# Side-chain edits in a nanobody against the toxin RelG

The site on the bacterial toxin RelG poses a problem of mixed chemistry. Leucines and a tyrosine lie among acidic and basic side chains, across helices and a strand, so a binder must cover nonpolar surface while accommodating charges of both signs.

Target sequence: MAWTIKYSDTALKELKKLDKGAAREILDYLDKKIAVLDDPTTAGKGLSGKLATLWRYRVRDMRVICHIDKGEVTVLVLRVAHRSKVYDDEKQIADKAAEDVATFQKERQEENEKAEQEAGQQKTDQT

Starting nanobody: QVQLQESGGGLVQAGGSLRLSCAASGHTPSLKIIGWFRQAPGKEREFVGAILLSSGRTSYADSVKDRFTISRDNAKNTVYLEMNNLKPEDTAVYYCAASLDRKARPSDEGEYFYWGQGTQVTVSS

Modelled complex:
């Protein structure tokens, strides 16, 4: 089973600021190792405190903070930052992560509703 | 791993046409924009055009706008660059590239995380 990797706007901005080699290593790690696991939580570590619903991977001196949605078989990358800066403001990080997760879930719900409406329209035409 | 592979380059006479292909493999659902860039000998790489994979909306550099067309086949994970009325000035290595950010400015090379190895297009006079 292959997991879909998606990126929040924050994570994309952070990736763009990295050295190109470091960014490539993070992208390759997610694509080659995490996305192909049956369960991506067999790697990395769960976070604690205000970030307790999130998951963390280590790539060199960088940290990759994710929301793992098992129902959608998706790893949503929320943050990519140097280990010394990734937890500087846990409440702000938690609040932004919750906002980004909500955005991801809303977009997925809209896609599902559109697909369901199109399927129902086809059935009506055939009846 | 996402990989991009260009094909379709070659030698063509001025006024002729070529169609380039950019085939994407690997984790392609994360890709949002496919862009085309080119680099002539001794010059900086420049933007040619791009397509937003979700809608098919395209944008082009002014120098190619009326002559080049980008299209997609999402079922094949392939984007095409159709080049018409080719000129010697179009001689370059053509690269396709992919961005993960649907809000990216298509002409900004820094927005593209994946690049193909390029295909040579040579337009003889």
């Amino acid at each position: 089973m292959a997991w879909t990797i998606k990126y929040s706007d924050t994570a994309l901005k952070e990736l763009k600021k990295l050295d190109k080699g470091a960014a490539r290593e993070i992208l390759d790690y997610l694509d080659k190792k995490i996305a192909v696991l049956d369960d991506p939580t067999t790697a990395g570590k769960g976070l604690s405190g205000k970030l307790a619903t999130l998951w963390r991977y280590r790539v060199r001196d960088m940290r990759v903070i994710c929301h793992i949605d098992k129902g959608e078989v998706t790893v949503l990358v929320l943050r990519v930052a140097h280990r010394s800066k990734v937890y500087d403001d846990e409440k702000q990080i938690a609040d932004k992560a919750a906002e980004d997760v909500a955005t991801f879930q809303k977009e997925r719900q809209e896609e599902n509703e559109k697909a369901e409406q199109e399927a129902g329209q086809q059935k009506t035409d055939q009846t | 791993q996402v990989q991009l592979q260009e094909s379709g380059g070659g030698l063509v006479q001025a006024g002729g046409s070529l169609r380039l292909s950019c085939a994407a493999s690997g984790h392609t659902p994360s890709l949002k924009i496919i862009g085309w860039f080119r680099q002539a000998p001794g010059k900086e790489r420049e933007f040619v055009g791009a397509i937003l994979l979700s809608s098919g909306r395209t944008s082009y550099a002014d120098s190619v706008k009326d002559r080049f067309t980008i299209s997609r086949d999402n079922a094949k994970n392939t984007v095409y660059l159709e080049m018409n009325n080719l000129k010697p000035e179009d001689t370059a290595v053509y690269y396709c590239a992919a961005s993960l950010d649907r809000k990216a400015r298509p002409s900004d090379e820094g927005e593209y995380f994946y690049w193909g190895q390029g295909t040579q297009v040579t337009v003889s006079s």

All structures and binding outcomes here are computed, not measured. Numbering is sequential along each chain rather than by an antibody scheme. Each variant is built on and compared with the reference, the best design so far.

Initially, CDR3 supplies most contacts, CDR1 His27 hydrogen-bonds to the target's backbone, and framework Gln1 meets target Lys32.

## 1. Asp101Glu

Asp101Glu, in CDR3, is predicted to be very harmful. The aspartate rests against target Leu12 and forms a salt bridge with Lys16, despite lying near the like-charged Asp9. Glutamate keeps the charge, yet the complex cannot be placed reliably, perhaps because the longer side chain does not fit.

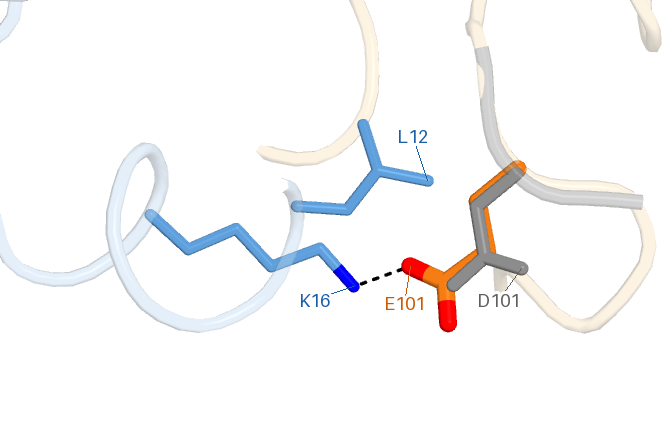
Asp101Glu beside target Leu12 and Lys16, with the old side chain gray, the new one orange and target residues blue. Only one of the repeated predictions is pictured each time, with dashes for its possible hydrogen bonds; some don't hold up in repeat predictions, and the text doesn't count them.

## 2. Ser55Asp

Ser55Asp, in CDR2, is predicted to be harmless but brings no gain. Neither residue touches the target consistently, so the added charge has no evident partner. The starting design remains the reference.

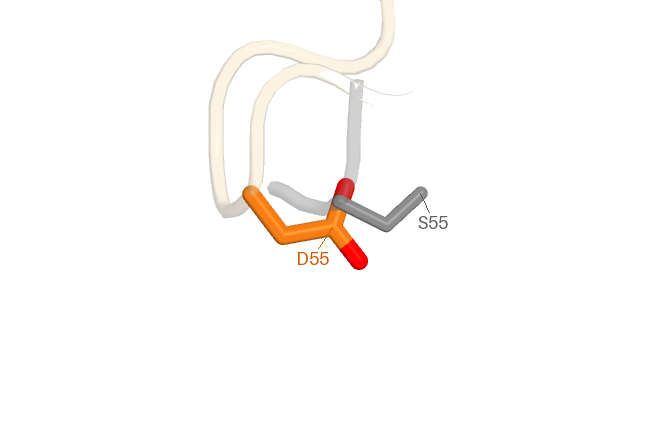
Ser55Asp, with no target residue near enough to draw.

## 3. Arg102Leu and Lys103Asp

Together, Arg102Leu and Lys103Asp are expected to hurt severely. In the reference, these CDR3 residues form salt bridges with target Glu107 and Asp9, respectively. Removing one positive charge and reversing the other plausibly costs both bridges, but the variant's position is uncertain and the edits' effects cannot be separated.

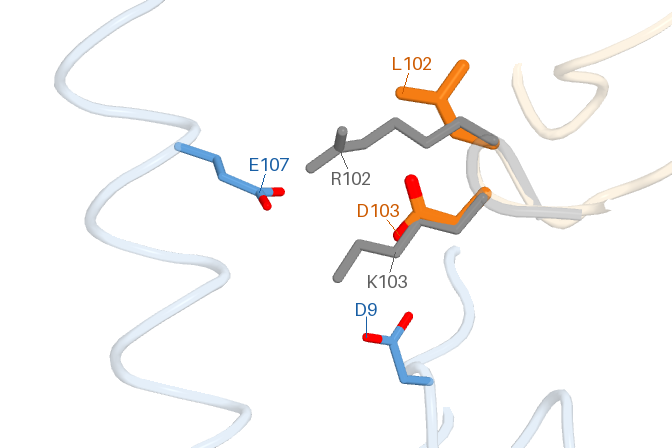
Arg102Leu and Lys103Asp with target Asp9 and Glu107.

## 4. Asp101Leu

Asp101Leu is expected to hurt greatly. Leucine might suit neighbouring target Leu12, but it cannot pair with Lys16, and no dependable binding arrangement emerges. Since glutamate also fares poorly, bulk may matter more here than charge.

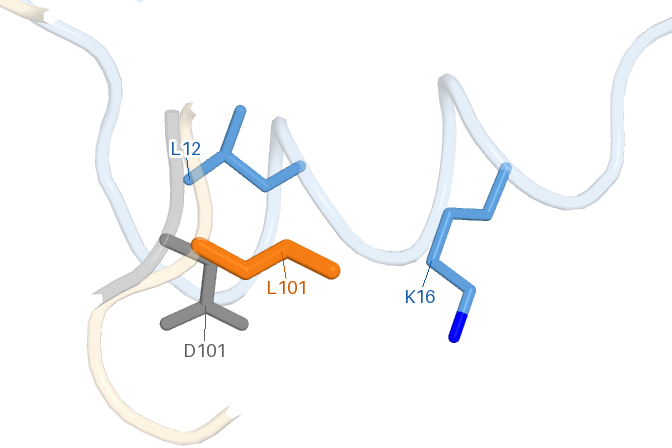
Asp101Leu with target Leu12 and Lys16.

## 5. Leu100Ile and Phe113Asn

The CDR3 pair Leu100Ile and Phe113Asn is predicted to be very harmful. Leu100 lies against target Tyr7 and Leu12, while Phe113 covers Leu15, Lys16 and Leu27. Isoleucine branches nearer the backbone, and asparagine replaces a broad ring with a small polar group. Either could explain why the complex is no longer well defined.

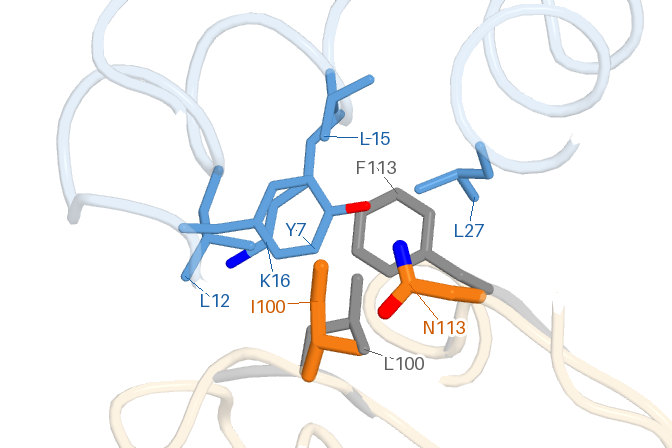
Leu100Ile and Phe113Asn overlaid on the earlier design's pose, with target Tyr7, Leu12, Leu15, Lys16 and Leu27.

## 6. Glu111Gly

Glu111Gly, in CDR3, is expected to hurt badly. The binder's glutamate both lies along target Lys16 and pairs with its charge. Glycine can do neither and may loosen the loop, which could account for the uncertain placement of this variant.

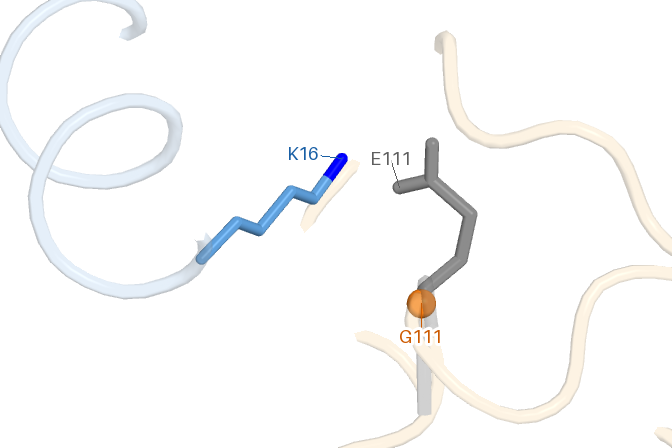
Binder Glu111Gly with target Lys16.

## 7. Ser54Tyr and Leu100Met

Ser54Tyr and Leu100Met together are expected to help greatly. Met100 keeps leucine's contacts with target Tyr7 and Leu12, while CDR2 position 54 has no consistent partner before or after.

Elsewhere, binder Ser30 gains a backbone-to-backbone hydrogen bond with target Ile5 and touches Lys6, as binder His27 releases Ile5. The packing of binder Tyr114 shifts from target Arg24 to Asp31. Flexible methionine may let the loops settle differently, but neither edit can be credited alone. Both enter the reference.

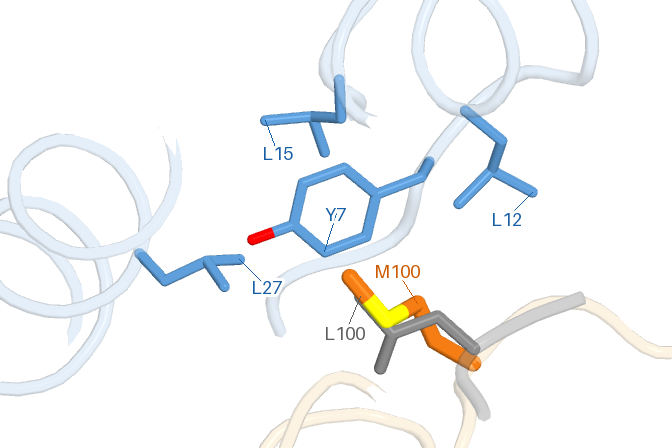
Leu100Met with target Tyr7, Leu12, Leu15 and Leu27.

## 8. Lys32Glu and Asp101Gly

Combining Lys32Glu with Asp101Gly is predicted to be very helpful. The binder's CDR1 lysine has no stable partner, whereas glutamate forms a salt bridge with target Lys6. Gly101 only grazes target Leu12, giving up the bridge to Lys16 but also removing a negative charge near Asp9.

Binder Asp108 now pairs with target Lys16, and binder Pro29 and Arg102 pack against target Ile5 and Glu107, respectively. Binder Lys103 loses its bridge to target Asp9, and Tyr114 its packing against target Asp31. Better charge matching and less crowding may both contribute. Both edits are carried forward.

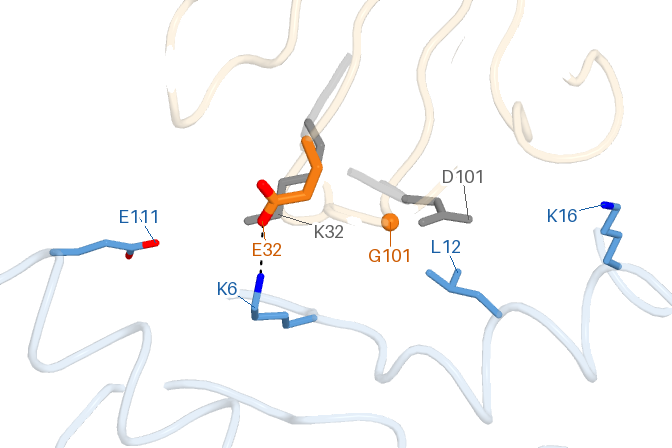
Binder Lys32Glu and Asp101Gly with target Lys6, Leu12, Lys16 and Glu111.

## 9. Thr28Pro

Thr28Pro, in CDR1, is expected to help. Threonine only brushes target Asp31 and proline makes no lasting contact, so the benefit is probably indirect, perhaps from a stiffer loop. Binder Val2 now touches target Asp31, Tyr114 reaches target Leu27, and Lys103 regains its bridge to target Asp9. This variant becomes the reference.

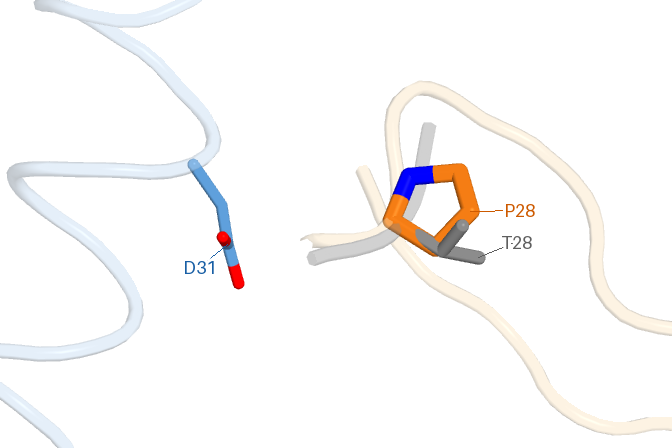
Thr28Pro with target Asp31.

## 10. Arg102Lys and Phe113Asn

Arg102Lys with Phe113Asn is predicted to be severely harmful. In the reference, Arg102 rests on target Glu107 and pairs with target Glu111. Lysine keeps the charge but lacks the broad guanidinium group, while asparagine again removes the ring covering target Leu15, Lys16 and Leu27. Both variants containing Asn113 lack a reliable pose, which casts suspicion on it without isolating it.

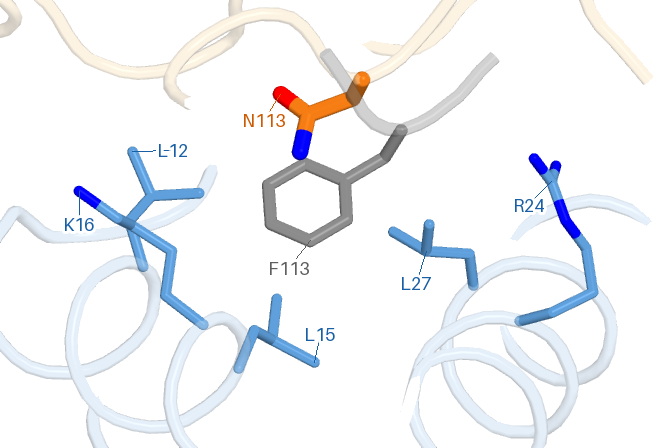
Phe113Asn with target Leu12, Leu15, Lys16, Arg24 and Leu27.

## 11. Tyr54Lys and Tyr114Lys

Tyr54Lys and Tyr114Lys are jointly expected to hurt severely. In the current reference, Tyr54 lies against target Glu111 and Lys114, with a backbone hydrogen bond to the latter. Binder Tyr114 contacts target Leu27 and hydrogen-bonds to Asp31. Lysines might pair with the nearby acids, yet no convincing complex results, suggesting that at least one ring matters.

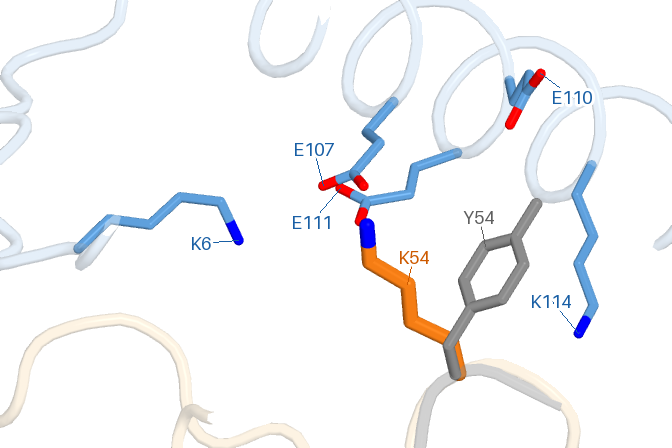
Tyr54Lys overlaid on the earlier design's pose, with target Lys6, Glu107, Glu110, Glu111 and Lys114.

## 12. Tyr54Lys and Met100Phe

Pairing Tyr54Lys with Met100Phe is predicted to be very harmful. Lys54 could bring a like charge toward target Lys114, and rigid phenylalanine may not fit where methionine meets target Tyr7 and Leu12. With the complex poorly defined, either cause remains possible.

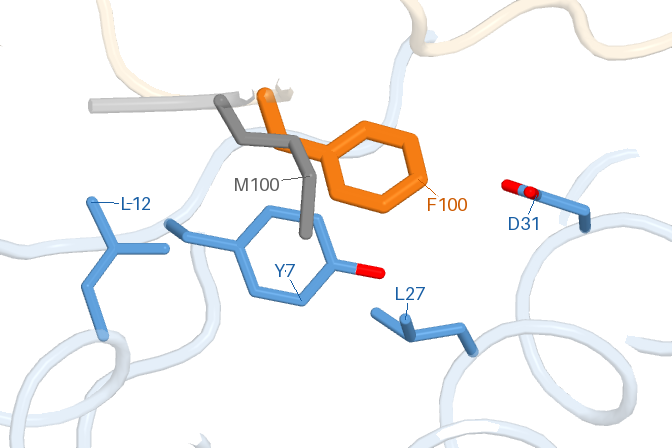
Met100Phe with target Tyr7, Leu12, Leu27 and Asp31.

## 13. Gly110Ser and Tyr114Asn

Gly110Ser plus Tyr114Asn is expected to hurt greatly. CDR3 Gly110 scarcely contacts target Lys16, though serine could restrict the loop's shape. Asparagine is probably too short to span target Leu27 and Asp31 as tyrosine does. The variant's placement is too uncertain to check either idea.

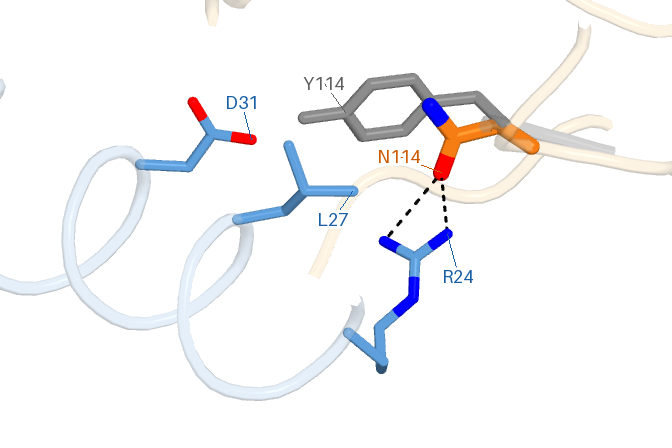
Tyr114Asn with target Arg24, Leu27 and Asp31.

## 14. Lys103Ser and Tyr114Met

Lys103Ser with Tyr114Met is predicted to be very harmful. Ser103 replaces the salt bridge to target Asp9 with a hydrogen bond, and Met114 keeps none of tyrosine's contacts. Binder Phe113 gains target Leu12, but Gln1 and Val2 lose their packing on target Lys32 and Asp31. Either edit could drive the decline.

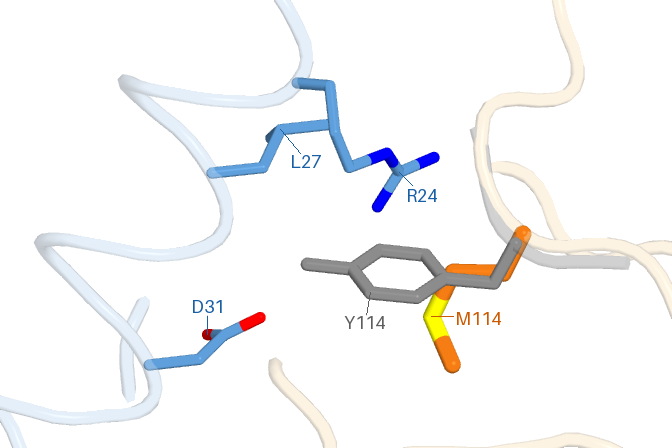
Tyr114Met, in the double variant, with target Arg24, Leu27 and Asp31.

## 15. Tyr114Leu

Tyr114Leu alone is expected to hurt badly. Leucine only skims target Arg24 and Leu27 and cannot hydrogen-bond to Asp31. Binder Val2 and Met100 gain contacts with target Arg24 and Leu27, respectively, but Asp108 loses its bridge to target Lys16, and binder Glu111 its packing there. Hydrophobicity alone appears insufficient at this position.

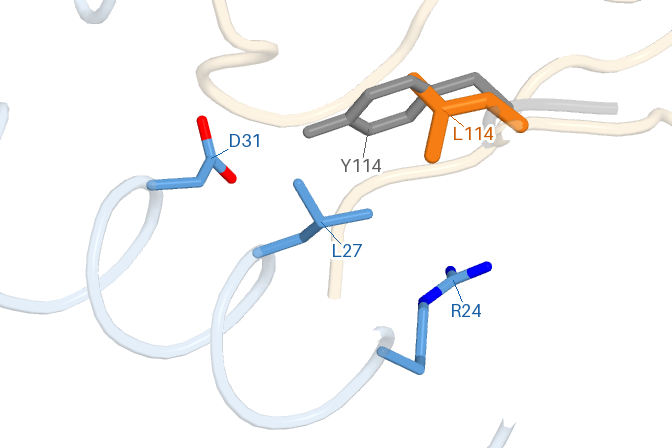
Tyr114Leu with target Arg24, Leu27 and Asp31.

## 16. Tyr114Met

By itself, Tyr114Met is predicted to be very harmful. Methionine again finds no stable partner. Binder Phe113 trades target Leu27 for Leu12, and Asp108 loses its bridge to target Lys16. This edit thus suffices for a large predicted loss without Lys103Ser, suggesting that tyrosine also helps position the rest of CDR3.

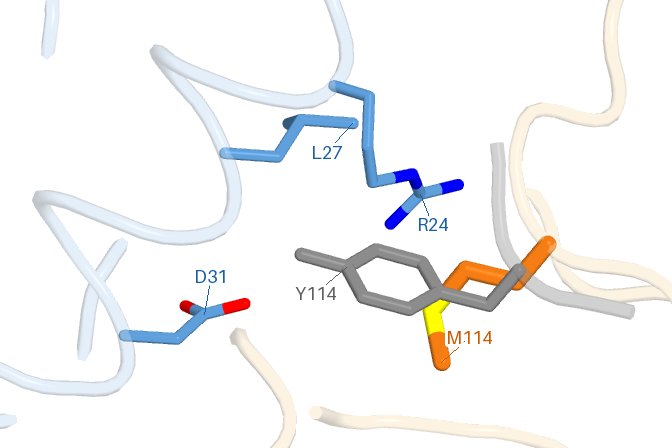
Tyr114Met alone, with target Arg24, Leu27 and Asp31.

## The best design

Variant 9 is the best overall, carrying Thr28Pro, Lys32Glu, Ser54Tyr, Leu100Met and Asp101Gly. Its interface is modelled with confidence, and it is predicted to bind far better than the starting nanobody.

Final sequence: QVQLQESGGGLVQAGGSLRLSCAASGHPPSLEIIGWFRQAPGKEREFVGAILLYSGRTSYADSVKDRFTISRDNAKNTVYLEMNNLKPEDTAVYYCAASMGRKARPSDEGEYFYWGQGTQVTVSS

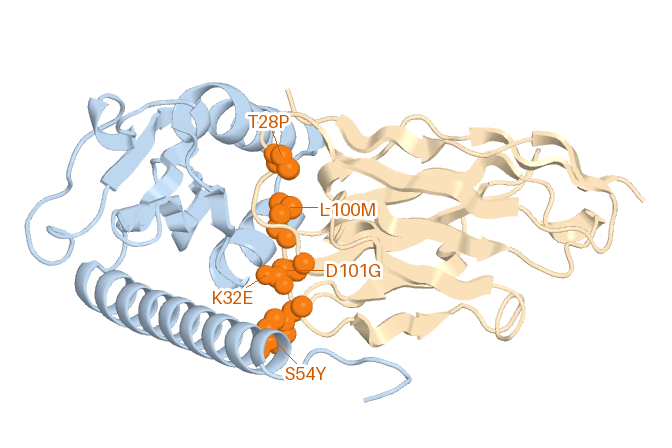
The final complex, with the target pale blue, the binder pale orange and side chains that differ from the start as orange spheres.

## What this target wants

The predictions favor nonpolar CDR3 side chains over target Tyr7, Leu12, Leu15 and Leu27: methionine at binder position 100, phenylalanine at 113 and tyrosine at 114. Tyr114, whose ring covers Leu27 and whose hydroxyl can reach Asp31, has the firmest support.

Around this core, they favor complementary charges: binder Asp108 and Glu111 for target Lys16, Glu32 for target Lys6, Lys103 for target Asp9, and Arg102 for target Glu111. They also favor Pro28, apparently for loop shape, and designs with a small residue at 101, Tyr54 against target Glu111 and Lys114, and Ser30 bonded to the target's strand. Many of these preferences rest on paired edits or contacts alone.

The single edits to avoid, according to the predictions, are glutamate or leucine at binder position 101, glycine at 111, and leucine or methionine at 114. Asn113, Lys54 and the loss of positive charge at 102 and 103 are suspect, but appear only in combinations.